Designing a minibinder against a bacterial glyoxalase-like domain protein

The target is a bacterial glyoxalase-like domain protein.

Target sequence: MEGPYHIGVGVEDLEAAIADLEHLGMRFTPIQTRNKPMVGPNGPFDAELRFVYTIDGPPHFELVDAPEGSGLAPTVWHLGYWVKDLKAATKKMTDEGATVTLRYDSPDNEPSGFAYLTLPTGVTIELVDEIGRGKLQAMLGH

Starting binder: MRTKEEKIESGLNALILMIPNSKVFGIDKEILKQALQIQIIIAKRNGVDTDIDEAIKELEEKF

Backbone model:
């Protein structure tokens, strides 16, 4: 399996985290905002995702805004992988004991676009349909 | 319902697992060590510093 293209990190104050990490020499995309219908452990919900990627990579660090009350933890959260066949990759991992903990709220209730899976060890993996590579390139200024 | 401290510690616990097993995850240990630096910054901003610093030192001693 190809290595991860990003490491997802929840931060309580996205703008402050960007400033702190820029002090270490990291460079980031402009802040991106996406509204996505999702399904989590308590059922469907609409998410407002605010995030940045490091310019350098792969792998990139993805900082995701995780303010108090958001349900996201302000910590290193997940490894993100491109996959050619999201449904097959998701099934393989769930057959091996992973649990889908967050996904796009698709009409057929099947993985679409991406899926977050938590392994029995507690590590979270994001599988992302590789058709989305162009969106990442656009965020990076390509 | 996890406290902020417990949530931050869960990220450290994931790093403690991932770094010795970096090949299983397809990631360079040096990238995960950079993730440790980010975790320290996050923890300090959230006022969670002693247990995380000590755990990170233990992890580095094992490598």
């Amino acid at each position: 399996m190809e290595g991860p293209y990003h490491i997802g990190v929840g931060v309580e104050d996205l703008e402050a985290a960007i400033a702190d990490l820029e002090h270490l020499g990291m460079r980031f995309t402009p802040i991106q905002t996406r509204n996505k219908p999702m399904v989590g452990p308590n059922g469907p919900f609409d998410a407002e995702l605010r995030f940045v990627y490091t310019i350098d990579g792969p792998p990139h660090f993805e900082l995701v805004d995780a303010p108090e009350g958001s349900g996201l933890a302000p910590t290193v959260w997940h490894l993100g992988y491109w996959v050619k066949d999201l449904k097959a990759a998701t099934k393989k991992m769930t057959d091996e004991g992973a649990t889908v903990t967050l996904r796009y709220d698709s009409p057929d209730n099947e993985p679409s676009g991406f899926a977050y899976l938590t392994l029995p060890t507690g590590v979270t993996i994001e599988l992302v349909d590789e058709i989305g590579r162009g969106k990442l390139q656009a965020m990076l200024g390509h | 319902m996890r406290t902020k401290e417990e949530k931050i510690e869960s990220g450290l616990n994931a790093l403690i697992l991932m770094i010795p097993n970096s090949k299983v995850f397809g990631i360079d240990k040096e990238i995960l060590k950079q993730a440790l630096q980010i975790q320290i910054i996050i923890a300090k901003r959230n006022g969670v510093d002693t247990d995380i610093d000590e755990a990170i030192k233990e992890l580095e001693e094992k490598f």

All structures and binding effects described here are computed, and none has been measured.

1. The first trial makes G11D and Q39K in the starting binder, and the result is expected to be a weaker binder. Gly11, in the binder's first helix, hydrogen-bonds through its backbone to target Thr75, while Gln39, in the second helix, bonds to Thr75 and the backbone of Val76. Asp11 only grazes Val76, and Lys39 rests against target Val9 and Trp77 without those bonds. Losing this polar anchoring is a plausible cause. The starting design remains the parent, the best design so far.

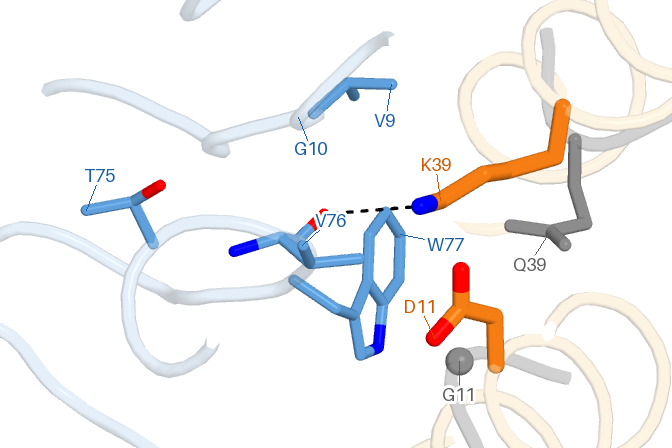
Q39K and G11D beside target Val9, Gly10, Thr75, Val76 and Trp77, with old side chains gray, new ones orange and target residues blue. Here and below, any dashes link polar atoms that lie close in one sampled model; the text goes by what most predictions agree on, which may be fewer bonds.

2. With L17T, I27F and I42W, the binder comes out far behind in the prediction. In the parent, Leu17 touches target Thr121 and Val123, loop residue Ile27 touches Pro4 and Ile7, and Ile42 touches Val11 and Pro74. The variant has no reliable pose to inspect. It shrinks one hydrophobic side chain and enlarges two, so lost packing and crowding are both possible.

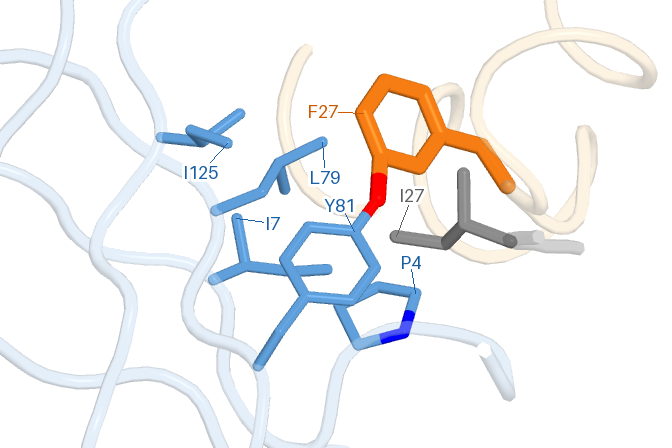
I27F with target Pro4, Ile7, Leu79, Tyr81 and Ile125.

3. The pair L15G and Q39M is predicted to be severely damaging, and the variant cannot be placed on the target with confidence. Glycine removes the Leu15 side chain that lay against target Val76, and it also tends to destabilize helices. Methionine cannot reproduce the hydrogen bonds of binder Gln39. Either loss could matter.

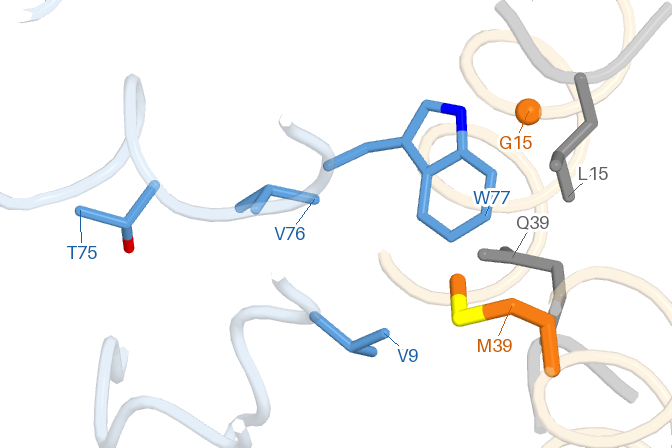
Q39M and L15G with target Val9, Thr75, Val76 and Trp77.

4. After K7H and L17I in the first helix, the modelled interface improves. Lys7 lay against target Ala73 and Pro74. His7 instead sits among Gly10, Val11, Glu12, Ala66 and Val76, hydrogen-bonding to the backbones of Gly10 and Ala66. Binder Ile17 keeps leucine's contacts with Thr121 and Val123. The compact, polar ring offers the more visible explanation, although the two substitutions are not tested apart. Both enter the new parent.

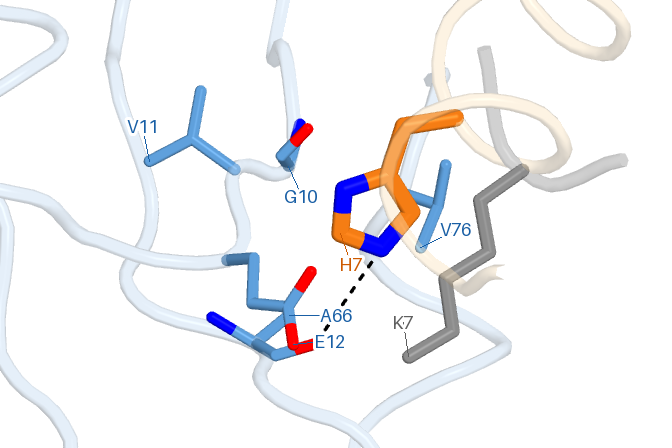
K7H with target Gly10, Val11, Glu12, Ala66 and Val76, the old binder laid onto the new pose.

5. H7Y together with R45H gives what is expected to be a much weaker binder, with no dependable pose. Tyrosine may fit poorly where binder His7 bonds to the target backbone. In the second helix, Arg45 packs against target Ala16 and forms a salt bridge with Asp20. Histidine is shorter and mostly uncharged, so it probably cannot keep that pairing.

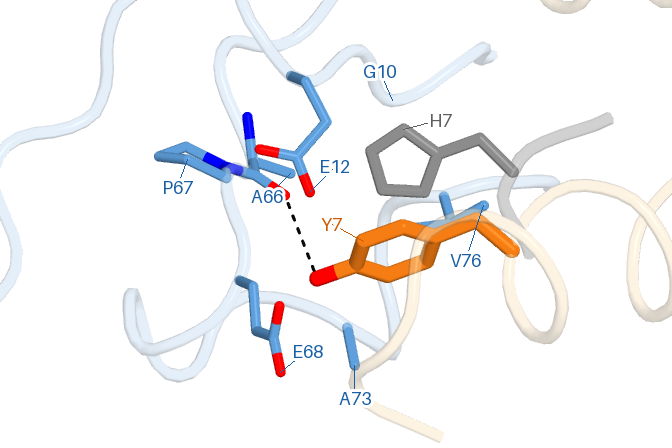
H7Y with target Gly10, Glu12, Ala66, Pro67, Glu68, Ala73 and Val76.

6. Substitutions S10K and V24F are predicted to be advantageous. Binder position 10 moves its contact from target Trp77 to Val76, while loop position 24 has no steady partner as either valine or phenylalanine. Elsewhere, binder Gln39 gains a hydrogen bond to Trp77 and His7 loses its bond to target Gly10. These contacts do not clearly explain the gain. Both substitutions are carried forward.

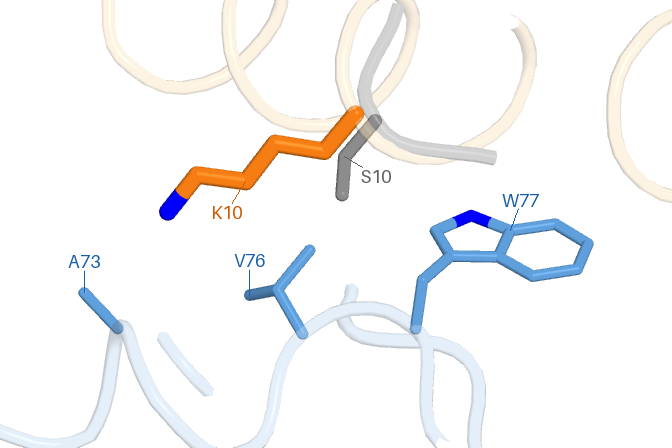
S10K with target Ala73, Val76 and Trp77.

7. When G26P and Q39D are introduced, the modelled interface deteriorates sharply and no trustworthy pose emerges. Binder Gly26 only brushes target Gly3 and Pro4, but proline restricts the backbone and could reshape the loop. Aspartate is shorter than Gln39 and would bring a negative charge to the spot where glutamine bonds to and packs against target Trp77.

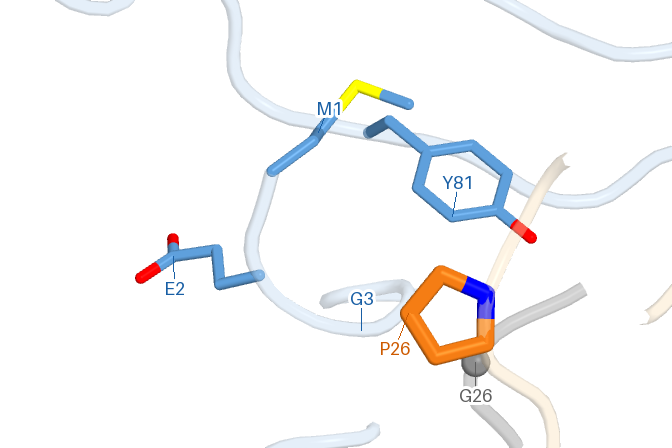
G26P with target Met1, Glu2, Gly3 and Tyr81.

8. A variant carrying A14D, I27L and A35M comes out ahead in the prediction. In the second helix, Met35 keeps alanine's contacts with target Phe61 and Trp77 and also reaches Ile7, suggesting that a long, flexible side chain fills spare hydrophobic space. Binder Leu27 keeps target Pro4 and trades Ile7 for Leu79. Position 14, previously without a steady contact, now lightly touches Thr75, Trp77, Gly122 and Val123, and binder Lys10 gains a hydrogen bond to the Gly122 backbone. The credit cannot be divided, and all three substitutions pass into the parent.

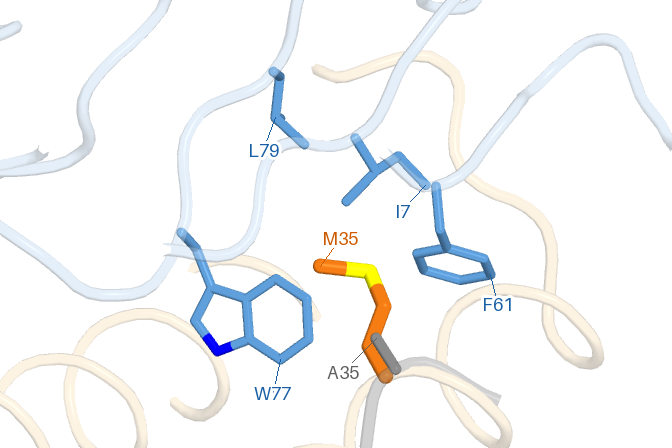
A35M with target Ile7, Phe61, Trp77 and Leu79.

9. Combining M35P with Q39L is predicted to be very damaging. Pro35 still touches target Ile7, Phe61 and Trp77, but proline lacks the backbone NH that a helix needs, so unchanged partners may conceal strain. Leu39 loses glutamine's hydrogen bond to Trp77 and makes only glancing contact with it.

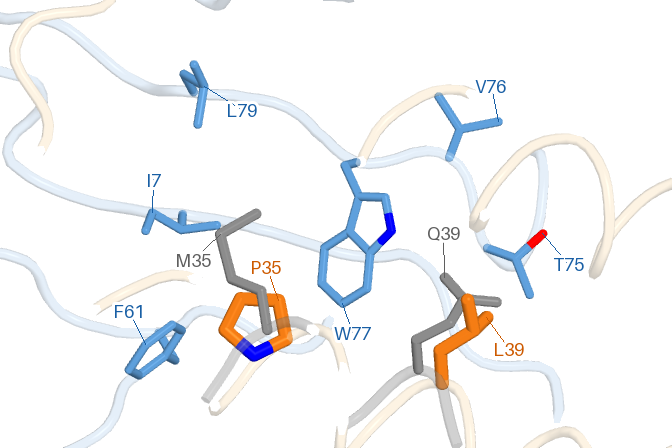
M35P and Q39L with target Ile7, Phe61, Thr75, Val76, Trp77 and Leu79.

10. With I8T and F25V, the design falls far behind in the prediction and has no reliable pose. Binder Ile8 has little contact beyond a brush with target Val76. Phe25, in contrast, extends from the binder's loop onto target Leu79, Leu119 and Val123, while its backbone bonds to Tyr81. Valine is probably too short to cover that patch, making it the likelier culprit.

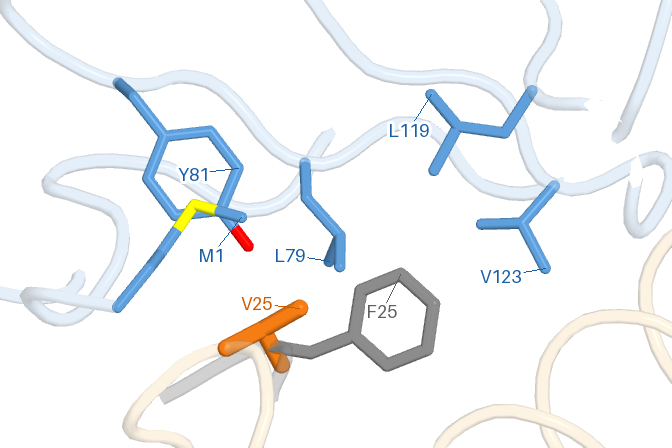
F25V with target Met1, Leu79, Tyr81, Leu119 and Val123, the variant laid onto the earlier design's pose.

11. Under I17A, M18Y and I38Y, the modelled interface deteriorates greatly. Ala17 loses target Thr121 and scarcely reaches Val123. Tyr18 keeps methionine's contacts with Leu79 and Val123 and bonds to the Thr124 backbone, but gives up Trp77. Tyr38 adds Leu63 to isoleucine's partners, Leu21, Phe61 and Trp77. The new contacts may not repay the lost packing, or the rings may be too bulky.

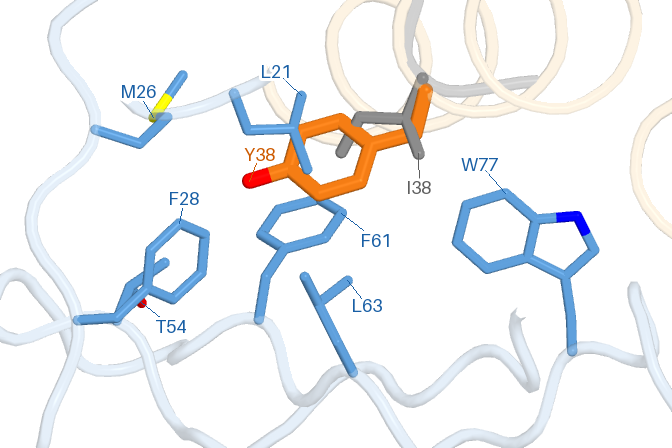
I38Y with target Leu21, Met26, Phe28, Thr54, Phe61, Leu63 and Trp77.

12. F25I and M35G yield what is expected to be a far weaker binder. Ile25 loses phenylalanine's hydrophobic contacts and its backbone bond to target Tyr81, and only skims Gly3 and Pro4. Gly35 no longer reaches target Ile7 and hardly meets Phe61 or Trp77. As trial 10 also suggests, being hydrophobic seems insufficient at position 25, where size and shape probably matter too.

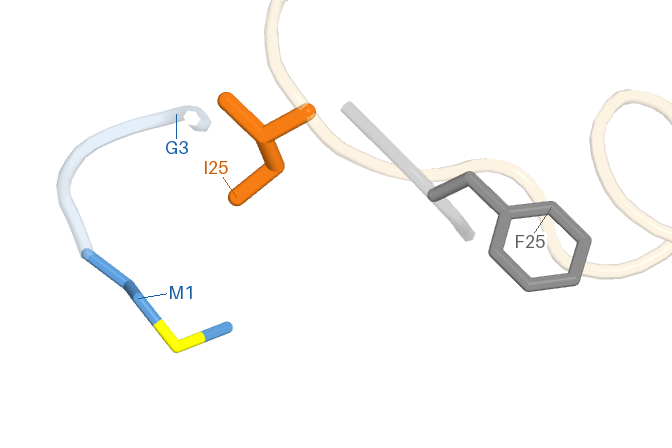
F25I with target Met1 and Gly3, the old binder laid onto the new pose.

13. H7F and K10E are predicted to be tolerated, with essentially no change. By now binder His7 simply packs against target Thr75 and Val76, and Phe7 does the same while adding Gly10. Glu10 loses lysine's bond to the Gly122 backbone and finds no steady partner. Either both changes are minor or they offset each other. The parent keeps His7 and Lys10.

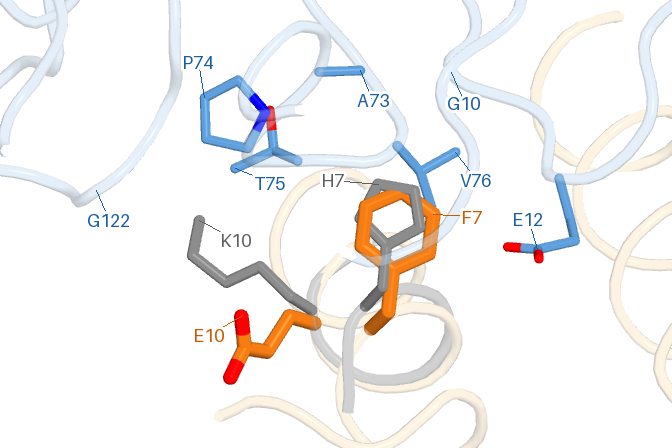
H7F and K10E with target Gly10, Glu12, Ala73, Pro74, Thr75, Val76 and Gly122.

14. The binder with D14L and F25Y comes out behind in the prediction. Leu14 packs against target Trp77 and Val123, which aspartate only brushed. Tyr25 retains Leu79, Val123 and the bond to Tyr81, and it gains a hydrogen bond to Thr121 while losing Leu119. Meanwhile, binder Ile17 loses both Thr121 and Val123, and Lys10 loses its bond to Gly122. The new side chains may be displacing their neighbors from this part of the target.

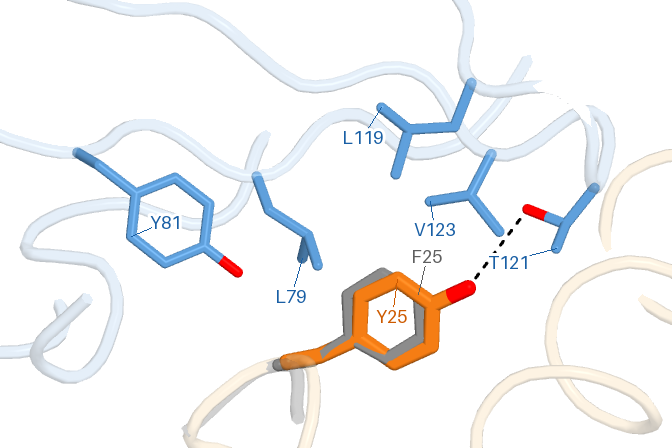
F25Y with target Leu79, Tyr81, Leu119, Thr121 and Val123.

15. On making I8K and N46F, the modelled interface deteriorates. Position 8 goes from grazing target Val76 to forming a backbone hydrogen bond with Thr75. Phe46, in the second helix, keeps asparagine's contact with target Glu12 and adds Pro74 and Thr75. Binder Met18 does lose Trp77, but the contacts are mostly gains and do not readily explain the outcome.

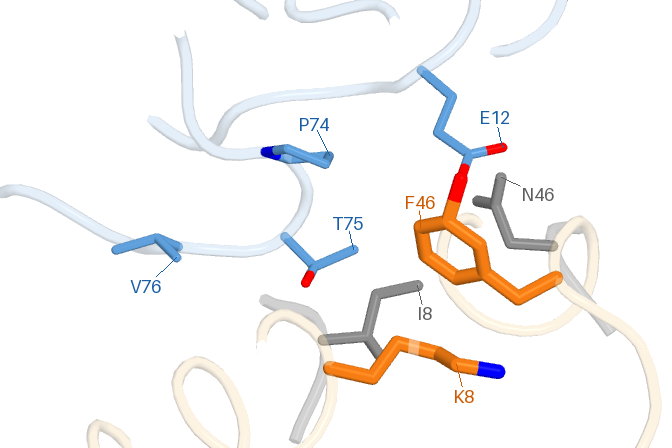
N46F and I8K with target Glu12, Pro74, Thr75 and Val76.

16. G11K with R45M is predicted to be highly damaging. In the parent, the backbone of Gly11 now bonds to target Trp77. Lys11 loses that bond, instead packing against Trp77 and bonding to the backbone of target Gly10, and binder residues 10, 17 and 18 also lose contacts. A side chain here may stop the helix from approaching closely, consistent with trial 1. Met45 still touches target Asp20 but, being neutral, cannot form the salt bridge.

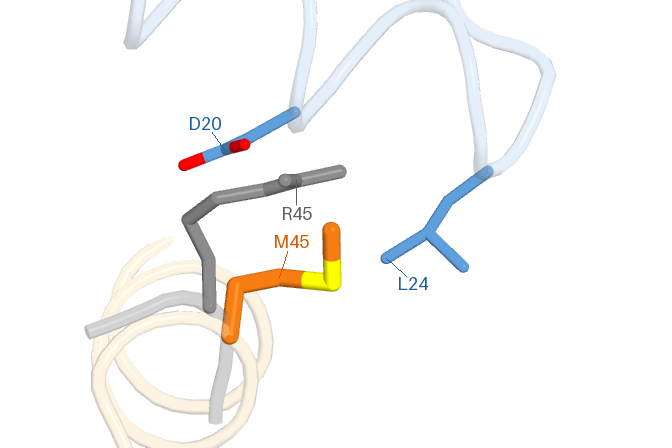
R45M with target Asp20 and Leu24, the old binder laid onto the new pose.

17. After T3L and I38F, the design is expected to be a much weaker binder. Near the binder's N-terminus, Thr3 just brushes target Glu68, whereas Leu3 packs against Pro74 and Thr75 and makes a backbone bond to Glu12. Phe38 adds Met26 and Leu63 to isoleucine's partners, while binder Met18 loses target Val123. Contacts alone do not account for the decline, though this trial and trial 11 both fit the idea that a ring crowds position 38.

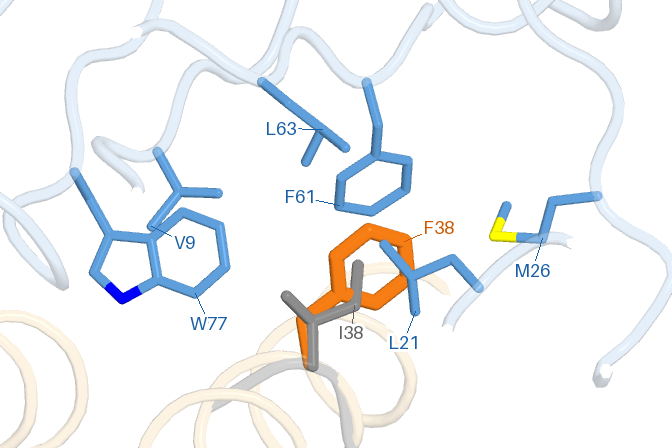
I38F with target Val9, Leu21, Met26, Phe61, Leu63 and Trp77.

The best design overall is the one from trial 8, carrying K7H, S10K, A14D, L17I, V24F, I27L and A35M. It comes out far ahead of the start in the prediction, and its interface is modelled with confidence.

Final binder: MRTKEEHIEKGLNDLIIMIPNSKFFGLDKEILKQMLQIQIIIAKRNGVDTDIDEAIKELEEKF

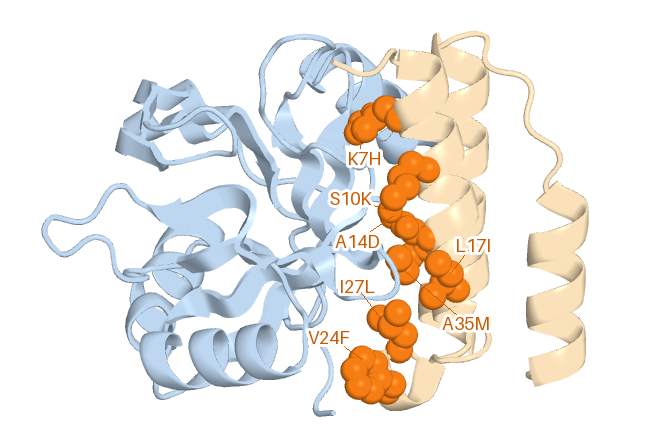
The whole final complex, with the target pale blue, the binder pale orange and the side chains that differ from the start as orange spheres.

Since every trial changes several residues, preferences at single positions are inferences. The predictions favor a hydrophobic center, with binder Met18, Met35 and Ile38 around target Trp77, and the latter two also against Phe61. Beside it, they favor phenylalanine at binder position 25 over target Leu79, Leu119 and Val123, and sizeable aliphatic side chains at 17, against Thr121 and Val123, and at 27, against Pro4 and Leu79.

The favored polar anchors are binder Gly11 and Gln39, both hydrogen-bonded to target Trp77, and Arg45, paired with target Asp20. Binder positions 7 and 10 appear more flexible, since Phe7 with Glu10 does about as well as His7 with Lys10.

The predictions argue against replacing those anchors, shrinking residues 17 or 25, placing an aromatic ring at 38, or putting glycine or proline at helical positions 15 and 35, where these were tried. Extra contacts are not enough in themselves: the predictions favor side chains that fill available space while leaving their neighbors' packing and hydrogen bonds intact.